# Fitting a minibinder to a bacterial AAA family ATPase

A protein surface that mixes oily and polar groups poses a chemical problem. Covering the oily ones is favorable, but any polar group buried along with them loses its water and needs a new partner. A 64-residue minibinder faces such a surface on this target, a bacterial AAA family ATPase. All structures and binding outcomes here are computer predictions, not measurements.

Target sequence: MKILITGAAGSGTSTLANAIAEATQTHALETDDYFWRPTNPPYQVKFEPEERCARLLKDLRARPETVVAGAVMEWGEALEHAFDLVVFLYVPTPIRLARLKLREEHRFGKADTEFLEWAAQYDAGTAEGRSLEKHRQWLQNLRCPVLYLEGDGTVEARLQSVLAARNAIIEGAGPK

Starting binder: LRASPERMREVMREVKKYEEELRRIYPEAKEVIVRLVYESPTEVLVAFINLDLGRTHIRAFPLN

A model of the two together, with the target as the first chain:
């Protein structure tokens, strides 16, 4: 079973992917580890598009079960259709921003206003490269089941929902 | 289910609304099947199955 956990910044994709991997005794991968070369400081140099796609596909296929956290939209057809279940996390922007603000204030003593303004653009479709509408259109073109987890759910509730969808697919009694 | 009758009626309206949205997105599909996948005290998972296109959308609906 290959599962993708995707959503906007502050939606909790990595936290959920790690919880799923622990509960199923499987492996979690992060798309940022395939997008950015490991430099010091980090997040300076991108892998080439074909290289990031091929590396992630190789690691995805190396295990019978894998969970991936992040975005793969526009990385390549083979990778975008390599999942058996895609989970989309949506947290309404006011809630998502409040969470991001509290986390930054806790970690750094204040929140970066420019970052929060950028994160706020997701629902309106004004942020370059990634918007709610663009994500939803991409999800609609997937041939695998898509699980939509909307709202301010706990990690445990989200985990149970993913496990229920996964079990339904594995049993072959799931959606045709 | 642990939800109030009012909350349950609201959830059923949201399920119907999403079914109607999927029929607009996929107007070539003639049939959308709606099935319960999972139920807990706090939510239900509902599958929306487009048999003609082989597409499945699963949504969680909070009960509280």
């Amino acid at each position: 079973m290959k599962i993708l956990i995707t959503g906007a910044a502050g939606s909790g994709t990595s936290t959920l992917a790690n919880a799923i991997a622990e509960a199923t005794q499987t492996h979690a991968l992060e798309t940022d580890d395939y997008f950015w070369r490991p430099t010091n400081p980090p997040y300076q140099v991108k892998f080439e598009p074909e290289e990031r796609c091929a590396r992630l596909l190789k690691d995805l296929r190396a295990r019978p079960e894998t969970v991936v956290a992040g975005a793969v939209m526009e990385w390549g057809e083979a990778l975008e259709h390599a999942f058996d279940l895609v989970v989309f996390l949506y947290v309404p922007t006011p809630i998502r921003l409040a969470r991001l603000k509290l986390r930054e204030e806790h970690r750094f003593g204040k929140a970066d206003t420019e970052f929060l303004e950028w994160a706020a653009q997701y629902d309106a479709g004004t942020a370059e490269g990634r918007s709610l509408e663009k994500h939803r259109q991409w999800l609609q073109n997937l041939r695998c089941p898509v699980l939509y987890l909307e709202g301010d759910g706990t990690v445990e509730a989200r985990l149970q929902s993913v496990l229920a969808a996964r079990n339904a697919i594995i049993e072959g009694a799931g959606p045709k | 289910l642990r939800a109030s009758p009012e909350r349950m009626r609201e959830v059923m309206r949201e399920v119907k609304k999403y079914e109607e949205e999927l029929r607009r997105i996929y107007p070539e599909a003639k049939e959308v099947i709606v099935r319960l996948v999972y139920e807990s005290p706090t939510e239900v998972l509902v599958a929306f199955i487009n048999l003609d296109l082989g597409r499945t959308h699963i949504r969680a609906f909070p009960l509280n």

Each variant is compared with the parent sequence, the best design up to that point. The first parent is the starting binder, which the model cannot place reliably on the target.

## 1. Positions 37, 49, 58 and 60

From what the model says, a binder with isoleucine in place of Val37, phenylalanine in place of Ile49, asparagine in place of Ile58 and valine in place of Ala60 likely binds less well. The mutations span all three binder strands. Neither design docks convincingly, so contacts cannot explain the loss.

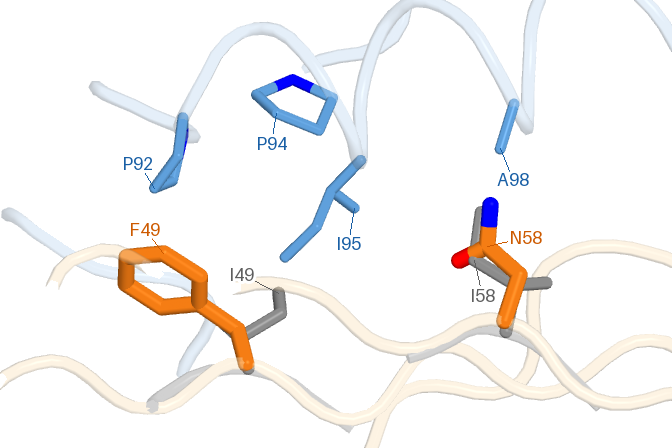
Asparagine at 58 and phenylalanine at 49 with target Pro92, Pro94, Ile95 and Ala98, the parent overlaid on the variant's pose (old side chains gray, new orange, target blue). These views use one predicted model apiece and draw its polar contacts as dashes; only those that persist from model to model count as bonds in the text.

## 2. Position 54

Next is tryptophan in place of Gly54, and the predicted verdict is an impaired binder. Placement remains uncertain. Glycine allows backbone angles that other residues resist, which may matter here at the start of the third strand.

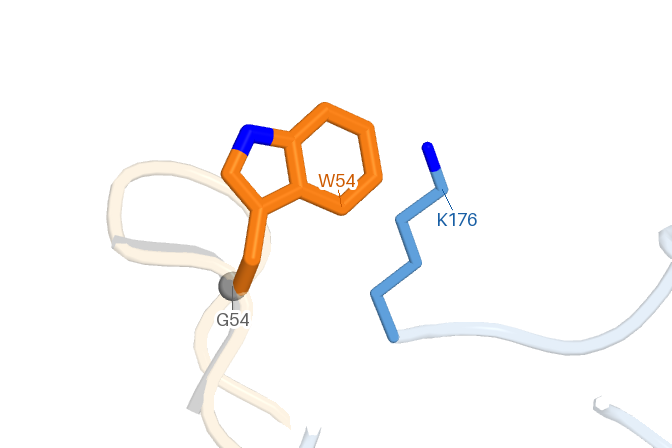
Tryptophan in place of Gly54 with target Lys176, the parent overlaid on the variant's pose.

## 3. Position 49

Introduced into the parent sequence, aspartate in place of Ile49 produces no net change in predicted binding. The model can place this variant, but the new carboxylate on the second strand finds no lasting partner on the target. Ile49 stays.

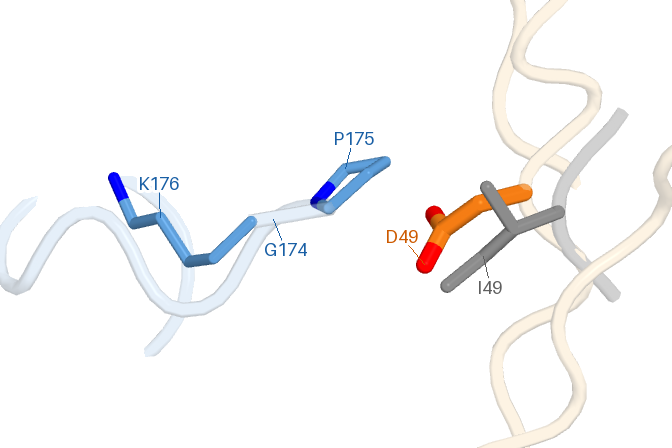
Aspartate in place of Ile49, with target Gly174, Pro175 and Lys176.

## 4. Positions 49 and 51

The model suggests that leucine in place of Ile49, together with phenylalanine in place of Leu51, diminishes binding. Both second-strand positions stay hydrophobic while changing shape. With no trustworthy pose before or after, the cause remains open.

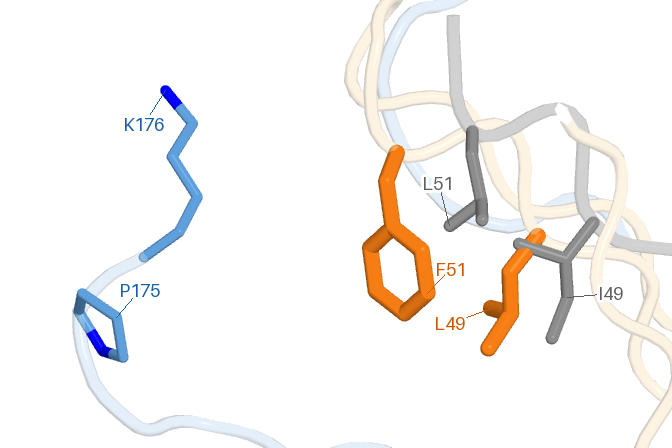
Leucine at 49 and phenylalanine at 51, with target Pro175 and Lys176.

## 5. Leucine at position 58

For leucine in place of Ile58, the computed verdict is a weaker binder. Neither version has a reliable pose. Isoleucine branches next to the backbone and generally suits a strand better than leucine, so the third strand may be less well supported.

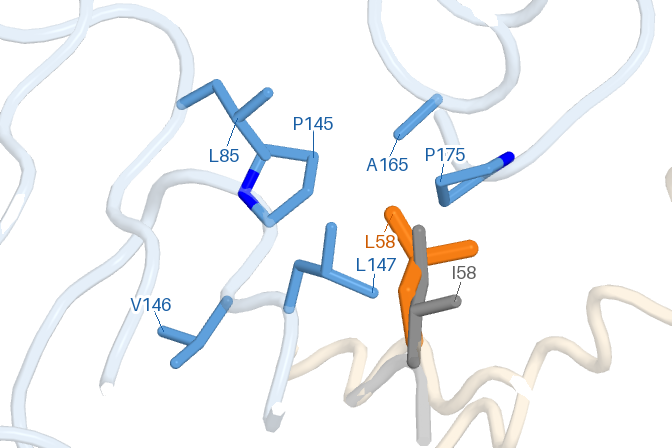
Leucine in place of Ile58, with target Leu85, Pro145, Val146, Leu147 and Ala165.

## 6. Tryptophan at position 58

Putting tryptophan in place of Ile58 produces a loss in predicted binding. The large ring offers more hydrophobic surface, yet the docking stays unresolved and gives no contacts to interpret. The starting binder is still the parent.

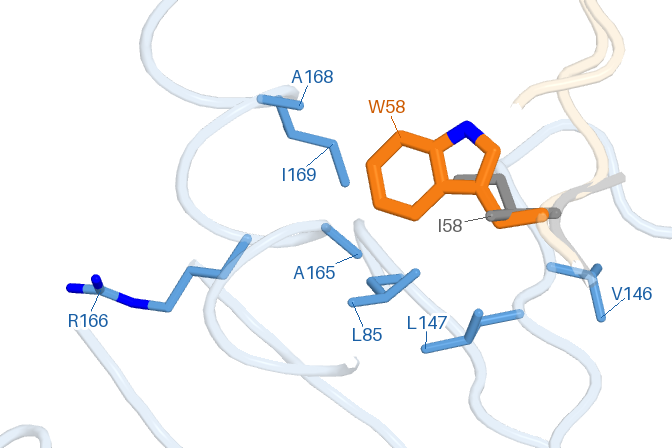
Tryptophan in place of Ile58, with target Leu85, Leu147, Ala165 and Ile169.

## 7. Position 22

According to the model, phenylalanine in place of Leu22 likely enhances binding greatly. The binder now has a defined pose, its third strand pairing with the target backbone at Val146 and Tyr148.

Phe22 itself sits in the binder's helix and makes no persistent target contact. Its effect is presumably indirect, perhaps through better packing of the helix against the binder's own sheet. This variant becomes the parent sequence.

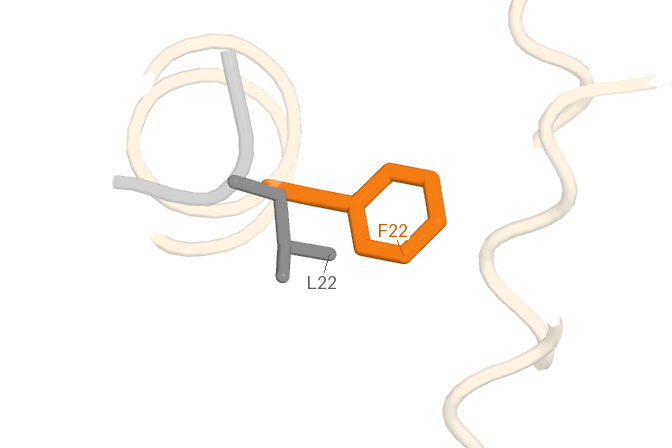
Phenylalanine in place of Leu22, with no target residue near enough to draw.

## 8. Position 41

With alanine in place of Pro41, the prediction is an equivalent binder. Neither residue engages the target from this loop. Elsewhere, binder Arg55 loses a hydrogen bond to the backbone of target Leu142, apparently at little cost. Pro41 is retained.

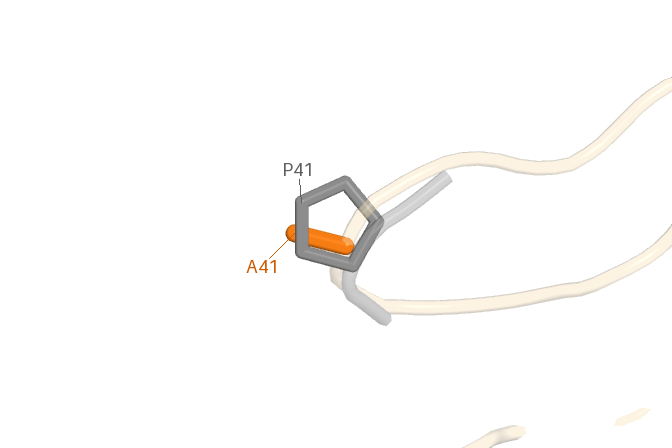
Alanine in place of Pro41, with no target residue within drawing range.

## 9. Positions 25 and 58

Introducing valine in place of both Ile25 and Ile58 produces a large loss in modelled binding. In the parent, Ile25 of the helix rests against target Gln140, while Ile58 lies on target Leu147 and forms backbone hydrogen bonds with Val146 and Tyr148. The variant can no longer be placed reliably. Trimming a carbon from each side chain may loosen the packing, though the effects cannot be separated.

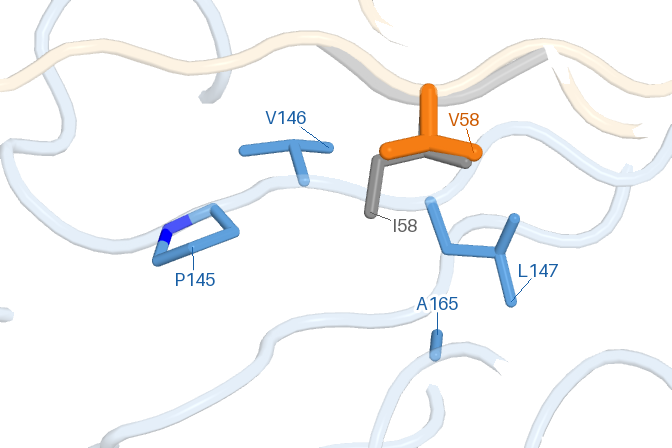
Valine in place of Ile58, overlaid on the parent's pose, with target Pro145, Val146, Leu147 and Ala165.

## 10. Positions 26 and 58

From what the model says, threonine in place of Tyr26 with arginine in place of Ile58 likely diminishes binding sharply. The parent's Tyr26 reaches from a loop to lean on target Gln140 and hydrogen-bond to its backbone. The variant has no dependable pose. Threonine may be too short for that job, and arginine brings a charge to a position that lay against hydrophobic target Leu147. Either could be responsible.

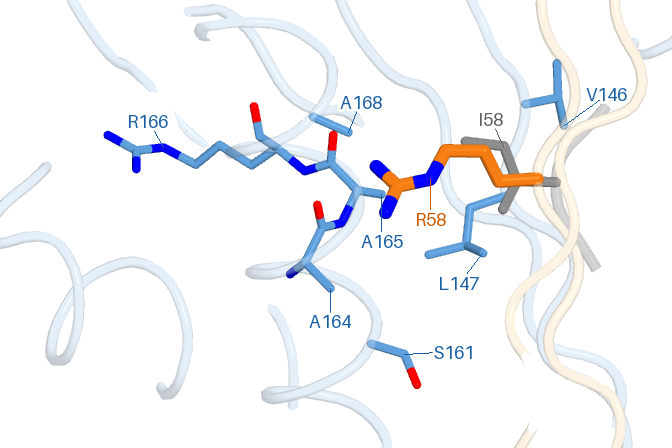
Arginine in place of Ile58, overlaid on the parent's pose, with target Val146, Leu147, Ala164 and Ala165.

## 11. Positions 56 and 58

This variant has tryptophan in place of Thr56 and valine in place of Ile58. The predicted verdict is a severely impaired binder.

Both third-strand residues keep their backbone pairing, and Trp56 extends beyond target Pro145 to Ile169, Ala173, Gly174 and Pro175. Meanwhile, binder Tyr26 loses its packing against target Gln140. These contacts do not fully explain so large a drop, but they show that touching more of the target guarantees nothing.

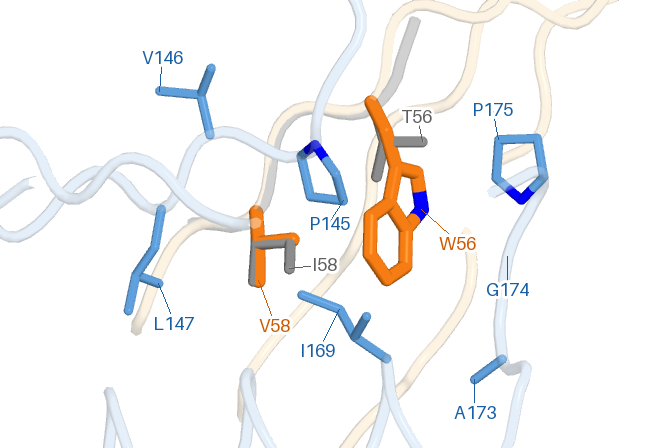
Tryptophan at 56 and valine at 58, with target Pro145, Leu147, Ile169 and Pro175.

## 12. Positions 25, 26, 43 and 57

Together, valine in place of Ile25, leucine in place of Tyr26, and aspartate in place of both Glu43 and His57 produce a large loss in predicted binding.

Binder positions 25 and 26 let go of target Gln140, and position 43 loses its hydrogen bond to target Ser161. Asp57 still meets target Tyr148. Binder Arg55 moves onto Gln140, leaving the target's Leu142 backbone and like-charged Arg143. Shorter side chains, and the missing tyrosine hydroxyl, plausibly account for the lost contacts, but no single mutation can be blamed.

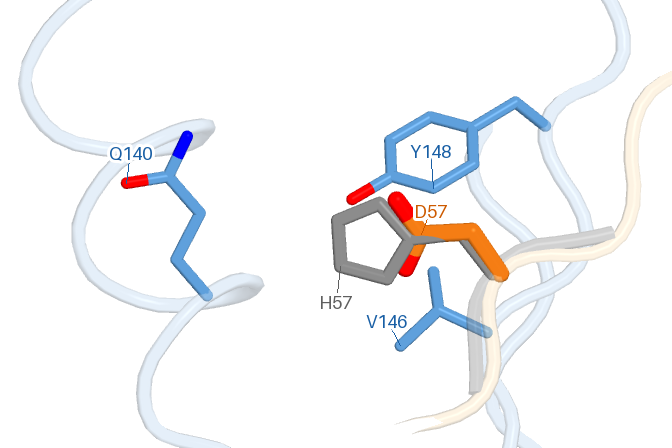
Aspartate in place of His57, with target Gln140, Val146 and Tyr148.

## 13. Positions 14 and 43

The model indicates that leucine in place of Glu14, with asparagine in place of Glu43, likely enhances binding. Helix position 14 has no regular target contact in either form, and Asn43 on the second strand preserves the hydrogen bond to target Ser161. The contacts therefore leave the gain unexplained, although shedding negative charge or stabilizing the helix might contribute. Both mutations carry forward.

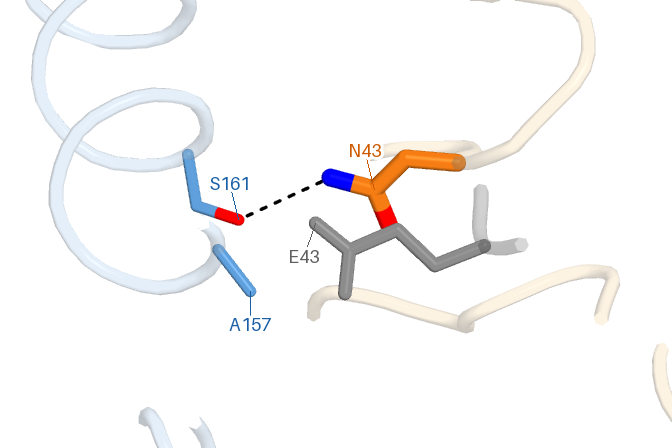
Asparagine in place of Glu43, with target Ala157 and Ser161.

## 14. Positions 39, 50, 51 and 55

Here the binder takes aspartate in place of Glu39, serine in place of Asn50, asparagine in place of Leu51 and tyrosine in place of Arg55. The computed verdict is an improved binder.

Arg55 hydrogen-bonds to the backbone of target Gln140 in the parent, but also presses its positive charge against target Arg143. Neutral Tyr55 instead hydrogen-bonds to Arg143 and lies along Asn141, Leu142 and Arg143, plausibly replacing repulsion with attraction. On the first strand, Asp39 touches target Ala164 and hydrogen-bonds to Asn167, where Glu39 had no stable partner. Positions 50 and 51 remain unengaged.

Contacts along the target helix also rearrange. Binder Val37 gains Ala168 and binder Thr42 gains Gln160 and Ala164, while binder Tyr38 leaves Ala164 and binder Asn43 and Leu45 leave Ser161. The credit belongs to the whole set, and all four mutations enter the parent sequence.

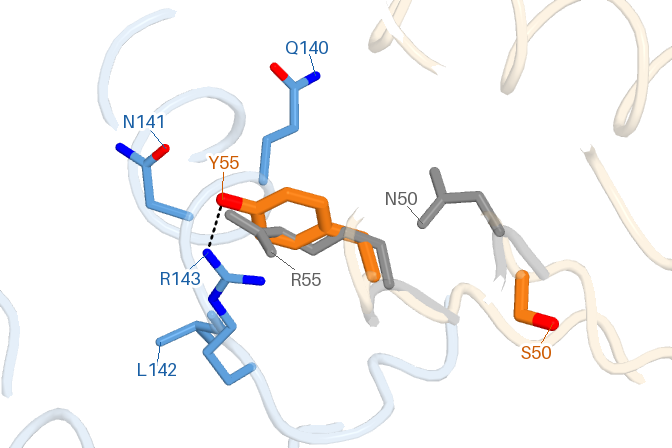
Tyrosine at 55 and serine at 50, with target Gln140, Asn141, Leu142 and Arg143.

## 15. Positions 48 and 53

Introduced into this parent, aspartate in place of Phe48 and arginine in place of Leu53 produce a steep loss in predicted binding. Phe48, on the second strand, covers target Ala168 and Ile169, and the backbone of loop residue Leu53 hydrogen-bonds to target Arg143. Neither replacement holds a contact. The binder shifts, and its Thr42, Val46 and Tyr55 lose packing too. A carboxylate probably suits the oily patch poorly, and the new arginine may repel Arg143.

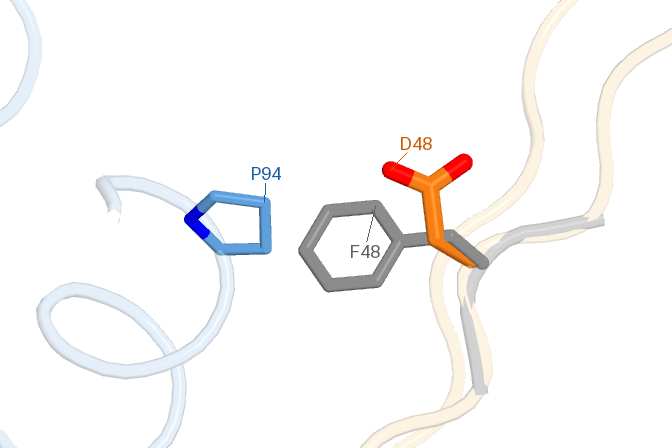
Aspartate in place of Phe48 with target Pro94, the parent overlaid on the variant's pose.

## 16. Position 59

By the model's account, tyrosine in place of Arg59 likely has no effect on binding. Either side chain rests on target Tyr148 from the third strand, but only arginine forms a salt bridge with target Glu150. That bridge may contribute little, or the ring may compensate for it. Arg59 stays.

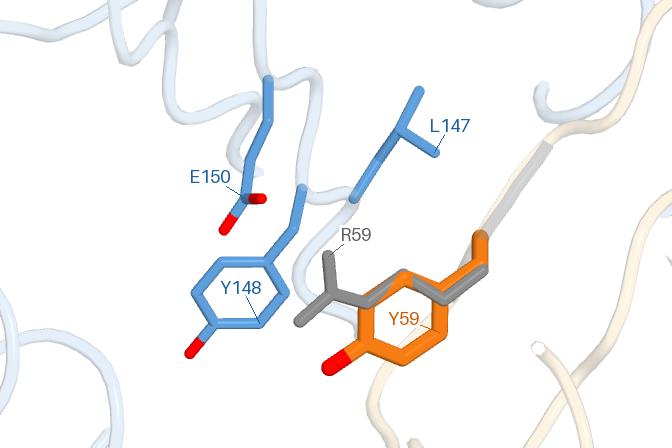
Tyrosine in place of Arg59, with target Leu147, Tyr148 and Glu150.

## 17. Tyrosine at position 58

For tyrosine in place of Ile58, the predicted verdict is an impaired binder. Backbone pairing survives, and the ring newly reaches target Leu85, Ala165, Ile169 and Pro175. However, binder Val46 loses Ala165, binder Phe48 loses Ile169, and binder Val37 slides from Ala168 to Ala173. Although binder Val44 picks up Ser161, the larger ring seems to gain its contacts at its neighbors' expense.

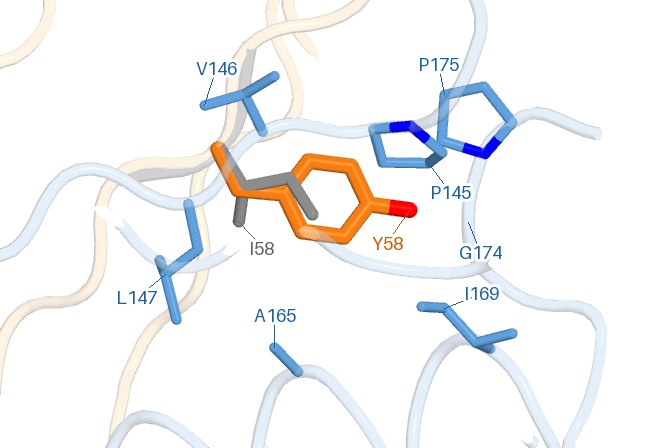
Tyrosine in place of Ile58, with target Pro145, Leu147, Ala165, Ile169 and Pro175.

## What this target wants

The best design is variant 14, predicted to bind far better than the start and modelled with a confident interface. It carries Leu14, Phe22, Asp39, Asn43, Ser50, Asn51 and Tyr55.

Final binder: LRASPERMREVMRLVKKYEEEFRRIYPEAKEVIVRLVYDSPTNVLVAFISNDLGYTHIRAFPLN

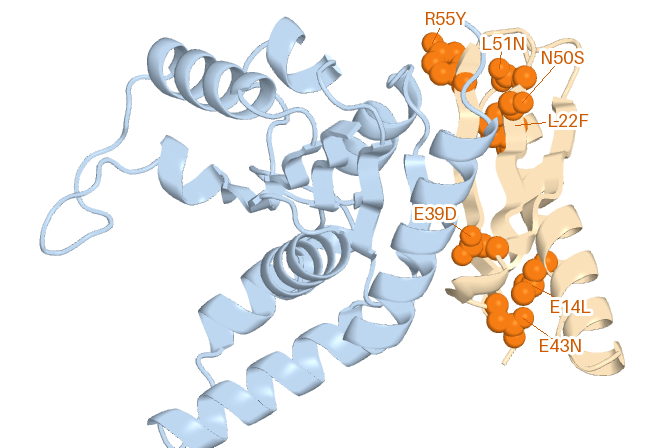
The final complex, with the target pale blue, the binder pale orange and side chains that differ from the start as orange spheres.

The predictions favor a binder strand whose positions 56 and 58 pair with the target backbone at Val146 and Tyr148. Isoleucine is preferred at 58, probably for both its size and its branching. Leucine, tryptophan and tyrosine each fare worse alone, as does every combination that replaces it.

Beside that strand, the models favor hydrophobic binder residues Val37, Val44, Val46 and Phe48 over the target helix around Ala164, Ala165, Ala168 and Ile169. At the polar rim, they favor hydrogen-bonding partners: binder Asp39 for Asn167, binder Tyr55 for Arg143, and binder Tyr26, flanked by Ile25, for Gln140. The evidence for these comes from contacts and grouped mutations. Phenylalanine at 22 is the only gain isolated to one mutation, and it appears to act from outside the interface.

The same predictions caution against charge on the hydrophobic patch, positive side chains near target Arg143, shorter residues opposite target Gln140, and bulky rings at binder positions 56 and 58.